Client: The target is an Inhibitor I9 domain-containing protein from Dacrymycetaceae: MSSQKFLVLVDKSATQAQMDQTASDIESKGGKIVDTWTSALKGFSVEISPEDLKGLQSLQGSNNFISTIEPDGEVRIN

The starting nanobody, numbered sequentially, is: QVQLVESGGGLVQAGGSLRLSCAVSGRIRISAIIGWFRQAPGKEREFVATIVRIIDFTLYADSVKGRFTISRDTAKNMVFLQMNSLKIEDTALYYCAVLNNPNFDKLMEAEMYDYWGQGTQVTVSS

Backbone model:
């Protein structure tokens, strides 16, 4: 099984405590935080296995500070 | 594997306007960041503006804020830089660039960008 990368964006109004809680939520769902951004945008780059993906996506319902969870793959533009 | 083609540069009088275009093709990350940089003769490449491809986020250098507007047409995979109220100090070679491995804390750093166009010259005369 190979892990996939996801972009987890957090509302800019989130405090550092809310960022920390969001990181814990991500990790509790099996996500591995690869990067954290706290300036121009707030959010995380997350690696996660396909088995855990639904758990990660459920955070948008349970964590009000998450604005977007997007897959971060490649596309061909012609 | 990403190609960028800038167009729309030219000669314009101070106070005038130009619209630059950047056509993007190739294999790109969904989260890619697209930016405009410029380089005047004898100076280092400086950040102008950036847009994140998949969300509604833009950032501008202080020197252009309120005068320049970056935008995108995702259907045509184009990014635009509308430049209004041009000044002589805006004269430069303007580059479009892609940051394909997103780092949102370092959007303004030219060395972070993976792919670059050839540039389009903007010359502002008095």
């Amino acid at each position: 099984m190979s892990s996939q990368k996801f972009l987890v964006l957090v509302d800019k109004s989130a405090t550092q405590a809310q960022m920390d809680q969001t990181a814990s939520d991500i990790e509790s769902k099996g996500g591995k935080i690869v990067d954290t951004w706290t300036s121009a945008l707030k959010g995380f780059s997350v690696e996660i296995s396909p088995e855990d993906l639904k758990g990660l996506q459920s955070l948008q319902g349970s964590n009000n500070f998450i604005s977007t969870i997007e897959p971060d793959g490649e596309v061909r533009i012609n | 594997q990403v190609q960028l083609v800038e167009s729309g540069g030219g000669l314009v009088q101070a106070g005038g306007s130009l619209r630059l275009s950047c056509a993007v093709s190739g294999r790109i990350r969904i989260s890619a960041i697209i930016g405009w940089f410029r380089q005047a003769p004898g100076k280092e490449r400086e950040f102008v503006a950036t847009i994140v491809r998949i969300i509604d986020f833009t950032l501008y250098a202080d020197s252009v804020k309120g005068r320049f507007t970056i935008s995108r047409d995702t259907a045509k995979n184009m990014v635009f830089l509308q430049m209004n109220s041009l000044k002589i100090e805006d004269t430069a070679l303007y580059y479009c660039a892609v940051l394909n491995n997103p780092n949102f804390d370092k959007l303004m750093e030219a060395e972070m960008y993976d792919y670059w166009g050839q540039g389009t010259q903007v010359t502002v005369s008095s």

Consultant: Every structure and outcome here is a computed prediction, and nothing has been measured.

Client: The first round puts asparagine in place of the binder's Ser31, in CDR1. What happens?

Consultant: Predicted binding is unchanged. Serine hydrogen-bonds to target Asp72, whereas asparagine bonds to the backbone of target Pro71, and both touch target Leu7. One polar contact seems to compensate for another, and the starting design remains the running best.

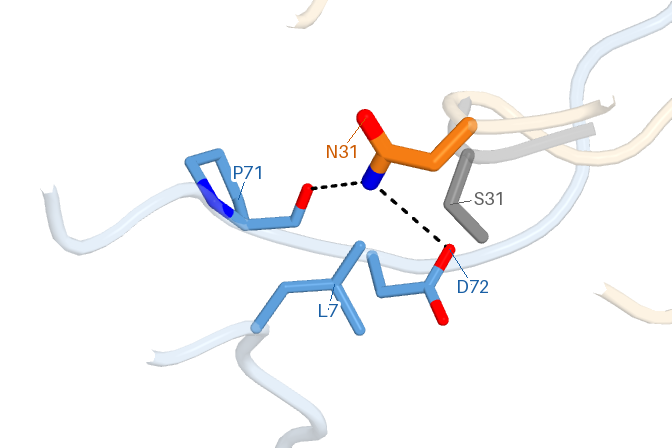
Asparagine in place of Ser31 near target Leu7, Pro71 and Asp72, with the old side chain gray, the new one orange and target residues blue. Each close-up shows one of several predicted models, with close polar atoms joined by dashes; a bond that most other predictions lack is treated as absent in the text.

Client: What about serine in place of Gly26, with histidine in place of Arg27, both in CDR1?

Consultant: The pair comes out behind in the prediction and is dropped. Gly26 had a backbone hydrogen bond with target Ile77, and Arg27 a salt bridge with target Glu74. The variant cannot be placed reliably, so losing glycine's flexibility, arginine's charge or both could be responsible.

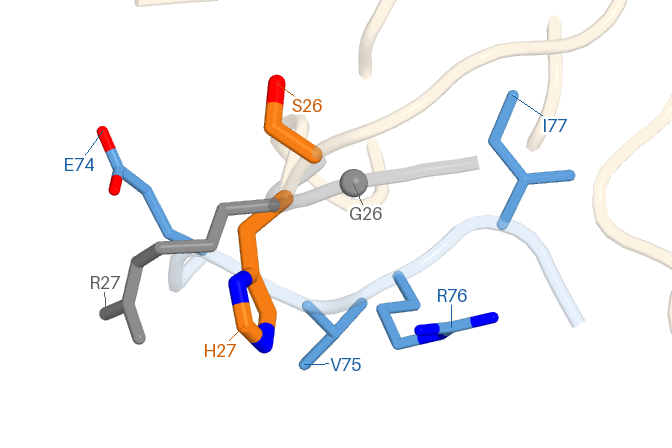
Serine in place of Gly26 and histidine in place of Arg27, near target Glu74, Val75, Arg76 and Ile77.

Client: And serine in place of Ile30, in the same loop?

Consultant: Predicted binding is improved, making this the running best. Isoleucine lay against target Gly73 and Val75. Serine keeps the backbone bond to Gly73 and adds hydrogen bonds to the target backbone at Pro71 and Gly73, while binder Arg29 gains contacts with target Asp72. A small hydroxyl group apparently suits this exposed backbone better than a hydrocarbon does.

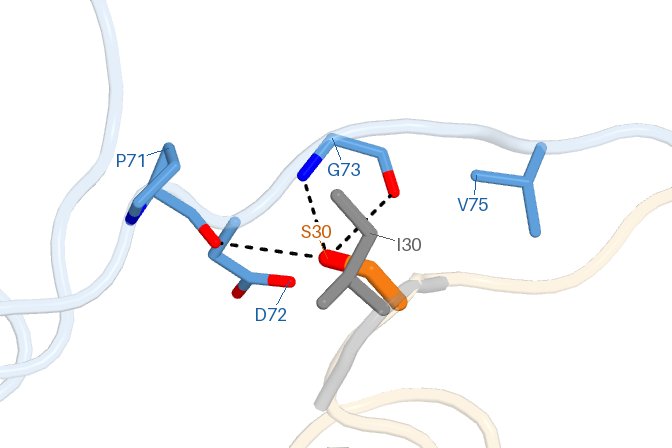
Serine in place of Ile30, beside target Pro71, Asp72, Gly73 and Val75.

Client: How does leucine in place of Ile28, also in CDR1, fare?

Consultant: It leaves predicted binding unchanged and is not kept. Both residues form a backbone bond with target Val75 and rest against target Ile77, as one might expect of two similarly sized hydrophobes.

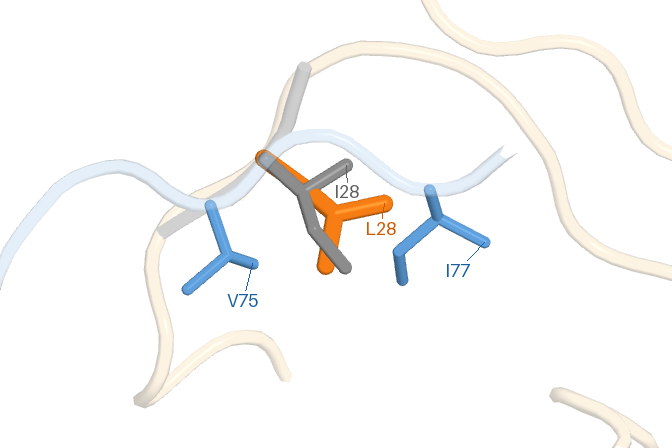
Leucine in place of Ile28, beside target Val75 and Ile77.

Client: In CDR2, what comes of alanine in place of Val52 and threonine in place of Ile54?

Consultant: Together they are expected to enhance affinity, and both join the running best. Val52 only grazed target Leu41, and alanine has no lasting contact. Threonine merely brushes target Glu70, where isoleucine sat closely. Binder Ile55 now reaches target Leu7 and Glu70, while binder Phe104 loses Leu7. Smaller neighbours may let Ile55 settle in, though neither replacement can be credited alone.

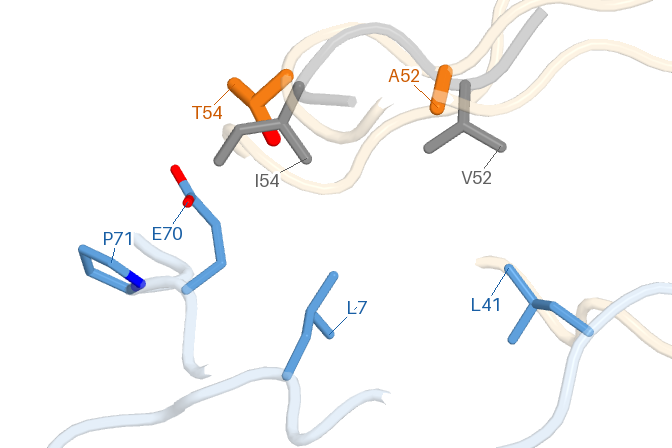
Alanine in place of Val52 and threonine in place of Ile54, with target Leu7, Leu41, Glu70 and Pro71.

Client: What does aspartate in place of Asn103 do in CDR3?

Consultant: Predicted binding stays level, so asparagine remains. It skims target Asp35 and Trp37, and aspartate skims only Trp37. The position may be too peripheral for the charge to matter here.

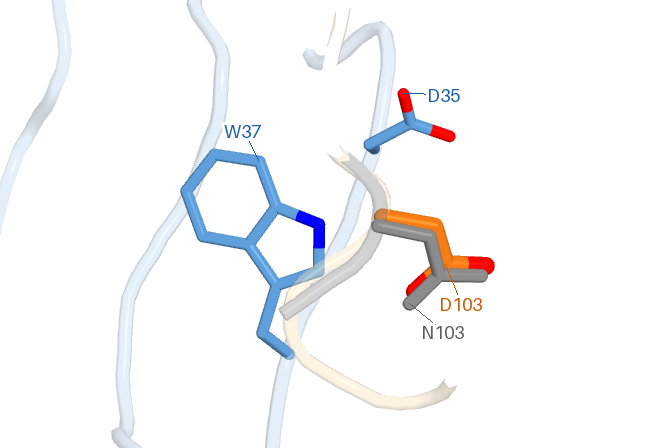
Aspartate in place of Asn103, near target Asp35 and Trp37.

Client: And lysine in place of Asp105, further along that loop?

Consultant: That is expected to reduce affinity, and aspartate stays. Lysine still touches target Trp37 and gains a salt bridge with target Asp35, but gives up aspartate's hydrogen bonds to the target backbone at Thr38 and Ser39. Those bonds appear to be worth more than the new charge pair.

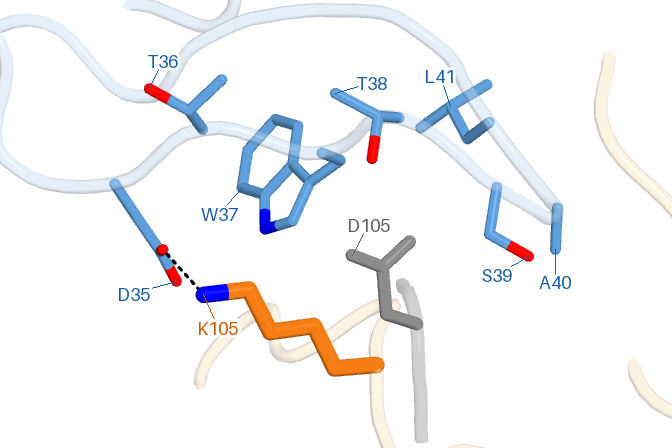
Lysine in place of Asp105, beside the target stretch from Asp35 to Leu41.

Client: What if isoleucine goes back in place of Ser30?

Consultant: The reversal comes out behind in the prediction, so serine is retained. Contact with target Val75 returns, but the hydroxyl's bonds to the target backbone disappear, and binder Arg29 loses contacts with target Asp72 and Gly73. This supports the earlier reading of position 30.

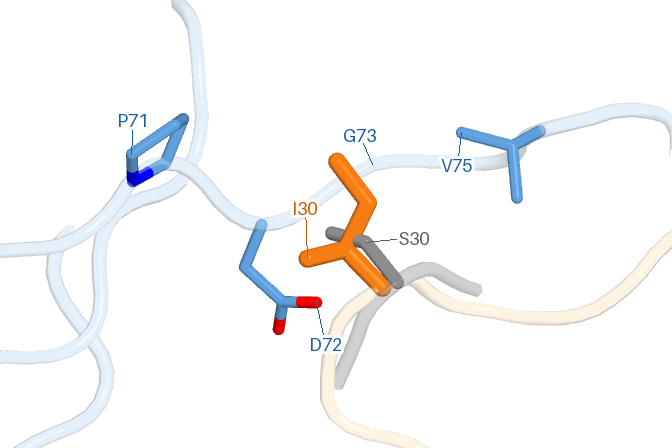
Isoleucine in place of Ser30, beside target Pro71, Asp72, Gly73 and Val75.

Client: How about serine in place of Gly26, with lysine in place of Phe104 in CDR3?

Consultant: Predicted binding is sharply reduced, and neither is kept. Gly26 bonded to the backbone of target Ile77, and Phe104 nestled against target Trp37 and Leu41; the variant has no dependable bound arrangement. A charge probably suits that hydrophobic patch poorly, but Ser26 also featured in an earlier setback, so the cause is unresolved.

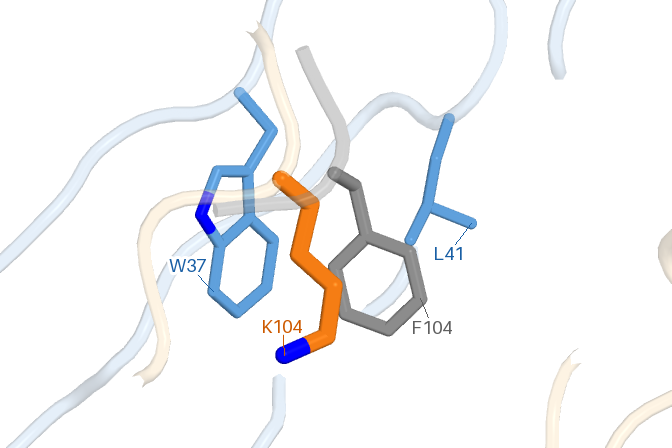
Lysine in place of Phe104, near target Trp37 and Leu41.

Client: What about leucine in place of Ile28, with phenylalanine in place of Arg53 in CDR2?

Consultant: The prediction shows no real change, and the running best stands. Leucine repeats isoleucine's contacts. Arg53 lightly touched target Val75 and Ile77, and phenylalanine sits more firmly on Ile77, without evident benefit in this pairing.

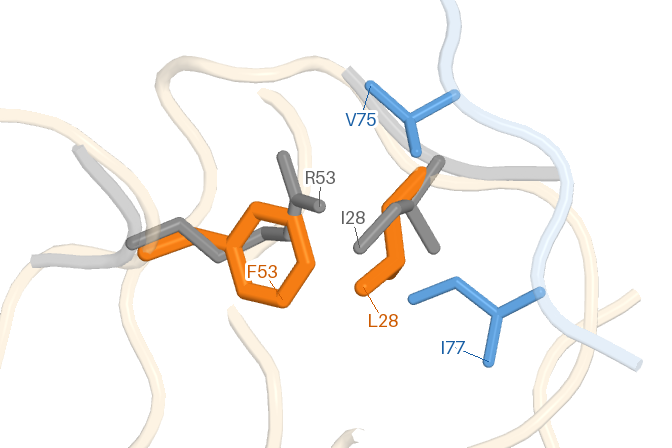
Leucine in place of Ile28 and phenylalanine in place of Arg53, near target Val75 and Ile77.

Client: Back in CDR1, how does aspartate in place of Ser31 do?

Consultant: It falls far behind in the prediction and is discarded. Serine touched target Leu7 and hydrogen-bonded to target Asp72, whereas this variant cannot be positioned with confidence. Repulsion between the two aspartates is a plausible contributor.

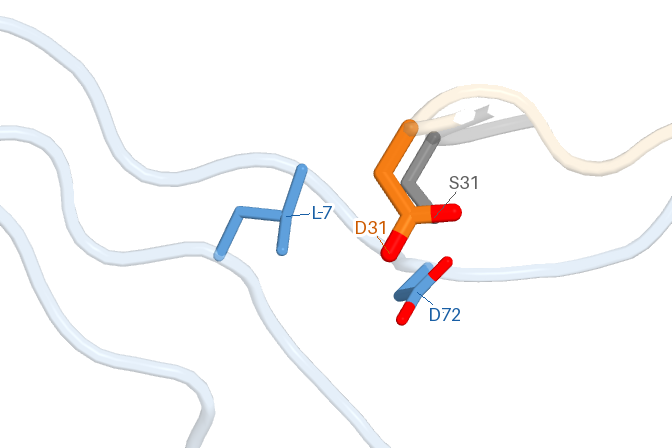
Aspartate in place of Ser31, near target Leu7 and Asp72.

Client: And the opposite charge, lysine in place of Ser31?

Consultant: Predicted binding is greatly reduced here too, so serine stays. Again no reliable model emerges to compare with serine's contacts. Repulsion from target Asp72 cannot explain both results. Since neutral asparagine was tolerated, I infer that this spot beside target Leu7 favors a compact, uncharged polar residue.

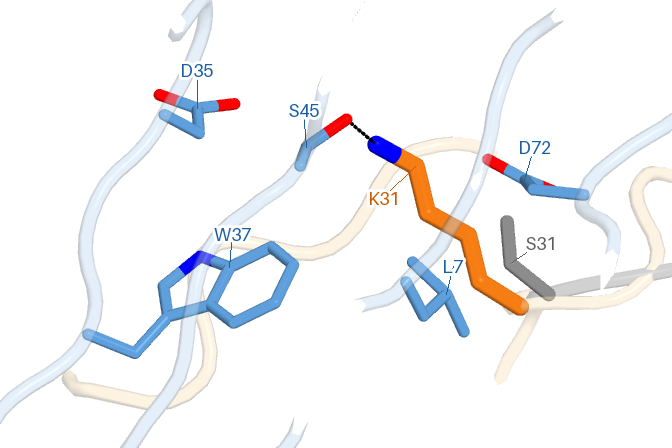
Lysine in place of Ser31, with target Leu7, Asp35, Trp37, Ser45 and Asp72.

Client: What does leucine in place of Ile28 do alone, on the present running best?

Consultant: This time it comes out ahead in the prediction and is carried forward. The backbone bond with target Val75 and the contact with target Ile77 are as before, so the contacts do not explain the gain. Two earlier rounds containing it were level, which argues for caution about a general preference for leucine.

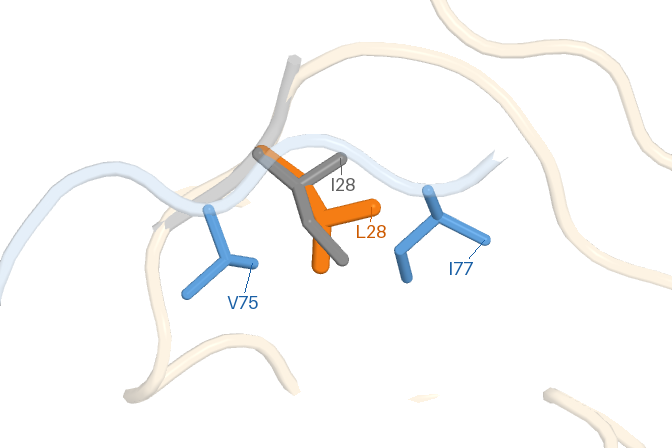
Leucine in place of Ile28, next to target Val75 and Ile77.

Client: In CDR3, what follows from threonine in place of Asn100 and aspartate in place of Asn103?

Consultant: They are expected to reduce affinity substantially, and both are dropped. Position 100 has no persistent target contact either way, and 103 still just grazes target Trp37. Yet binder Arg27 loses its salt bridge with target Glu74, and binder Ser30 trades its bond to target Pro71 for one to Asp72. Asp103 alone was neutral earlier, so Thr100 or the combination may disturb the loops indirectly.

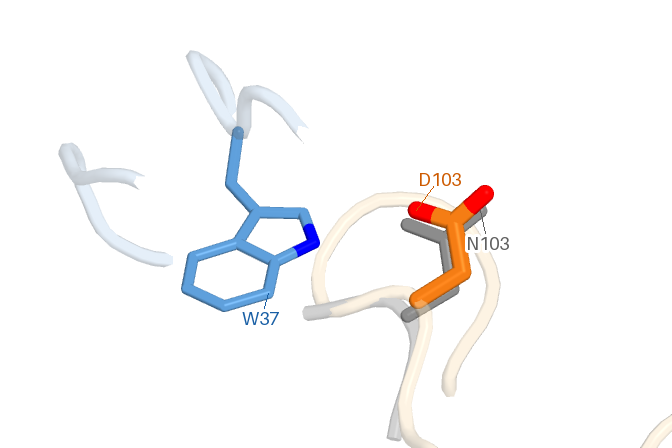
Aspartate in place of Asn103, near target Trp37.

Client: And valine in place of Ile33, with threonine in place of Ile34, at the end of CDR1?

Consultant: Predicted binding is improved, and both enter the running best. Neither position holds a target contact before or after, but binder Leu59 now meets target Ala40. The smaller side chains may adjust how the loops sit, though the contacts explain little and the two effects cannot be separated.

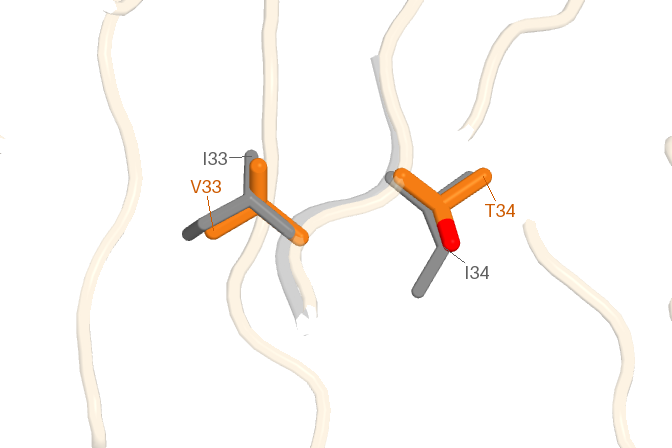
Valine in place of Ile33 and threonine in place of Ile34, with no target residue close enough to draw.

Client: What about asparagine in place of Phe57, in CDR2?

Consultant: The variant comes out behind in the prediction, so phenylalanine remains. Its ring covered target Ala40 and Leu41. Asparagine keeps touching Leu41 and bonds to Ala40's backbone, but binder Leu59 loses Ala40. One hydrogen bond seemingly cannot replace that hydrophobic cover.

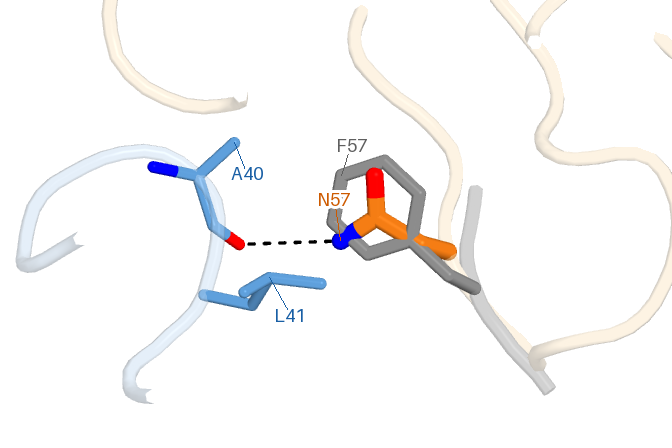
Asparagine in place of Phe57, beside target Ala40 and Leu41.

Client: Which design is best overall?

Consultant: The one carrying Leu28, Ser30, Val33, Thr34, Ala52 and Thr54. It is far ahead of the start in predicted binding, with a confidently modelled interface.

Its sequence is: QVQLVESGGGLVQAGGSLRLSCAVSGRLRSSAVTGWFRQAPGKEREFVATIARTIDFTLYADSVKGRFTISRDTAKNMVFLQMNSLKIEDTALYYCAVLNNPNFDKLMEAEMYDYWGQGTQVTVSS

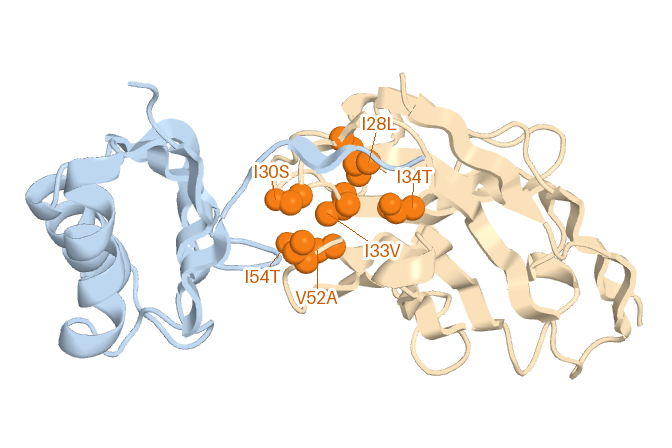
The whole final complex, with the target pale blue, the binder pale orange and side chains that differ from the start as orange spheres.

Client: So what does this target want from a binder?

Consultant: The predictions favor a CDR1 that runs along target residues 71 to 77, with backbone bonds from binder Gly26, Leu28 and Ser30. Arg27 and Arg29 pair with target Glu74 and Asp72. Position 28 suits an aliphatic side chain, 30 a small hydroxyl, and 31 a compact, neutral polar group.

They also favor hydrophobic cover from binder Ile55 on target Leu7 and Leu9, Phe57 on Ala40 and Leu41, and Phe104 on Trp37 and Leu41. Binder Asp105 supplies hydrogen bonds to the target backbone at Thr38 and Ser39. Smaller residues at binder positions 52 and 54, and at 33 and 34, help as pairs.

The predictions argue against either charge at binder position 31, isoleucine at 30, asparagine at 57 and lysine at 105. Ser26, His27, Thr100 and Lys104 also deserve caution, although each was seen only alongside another replacement.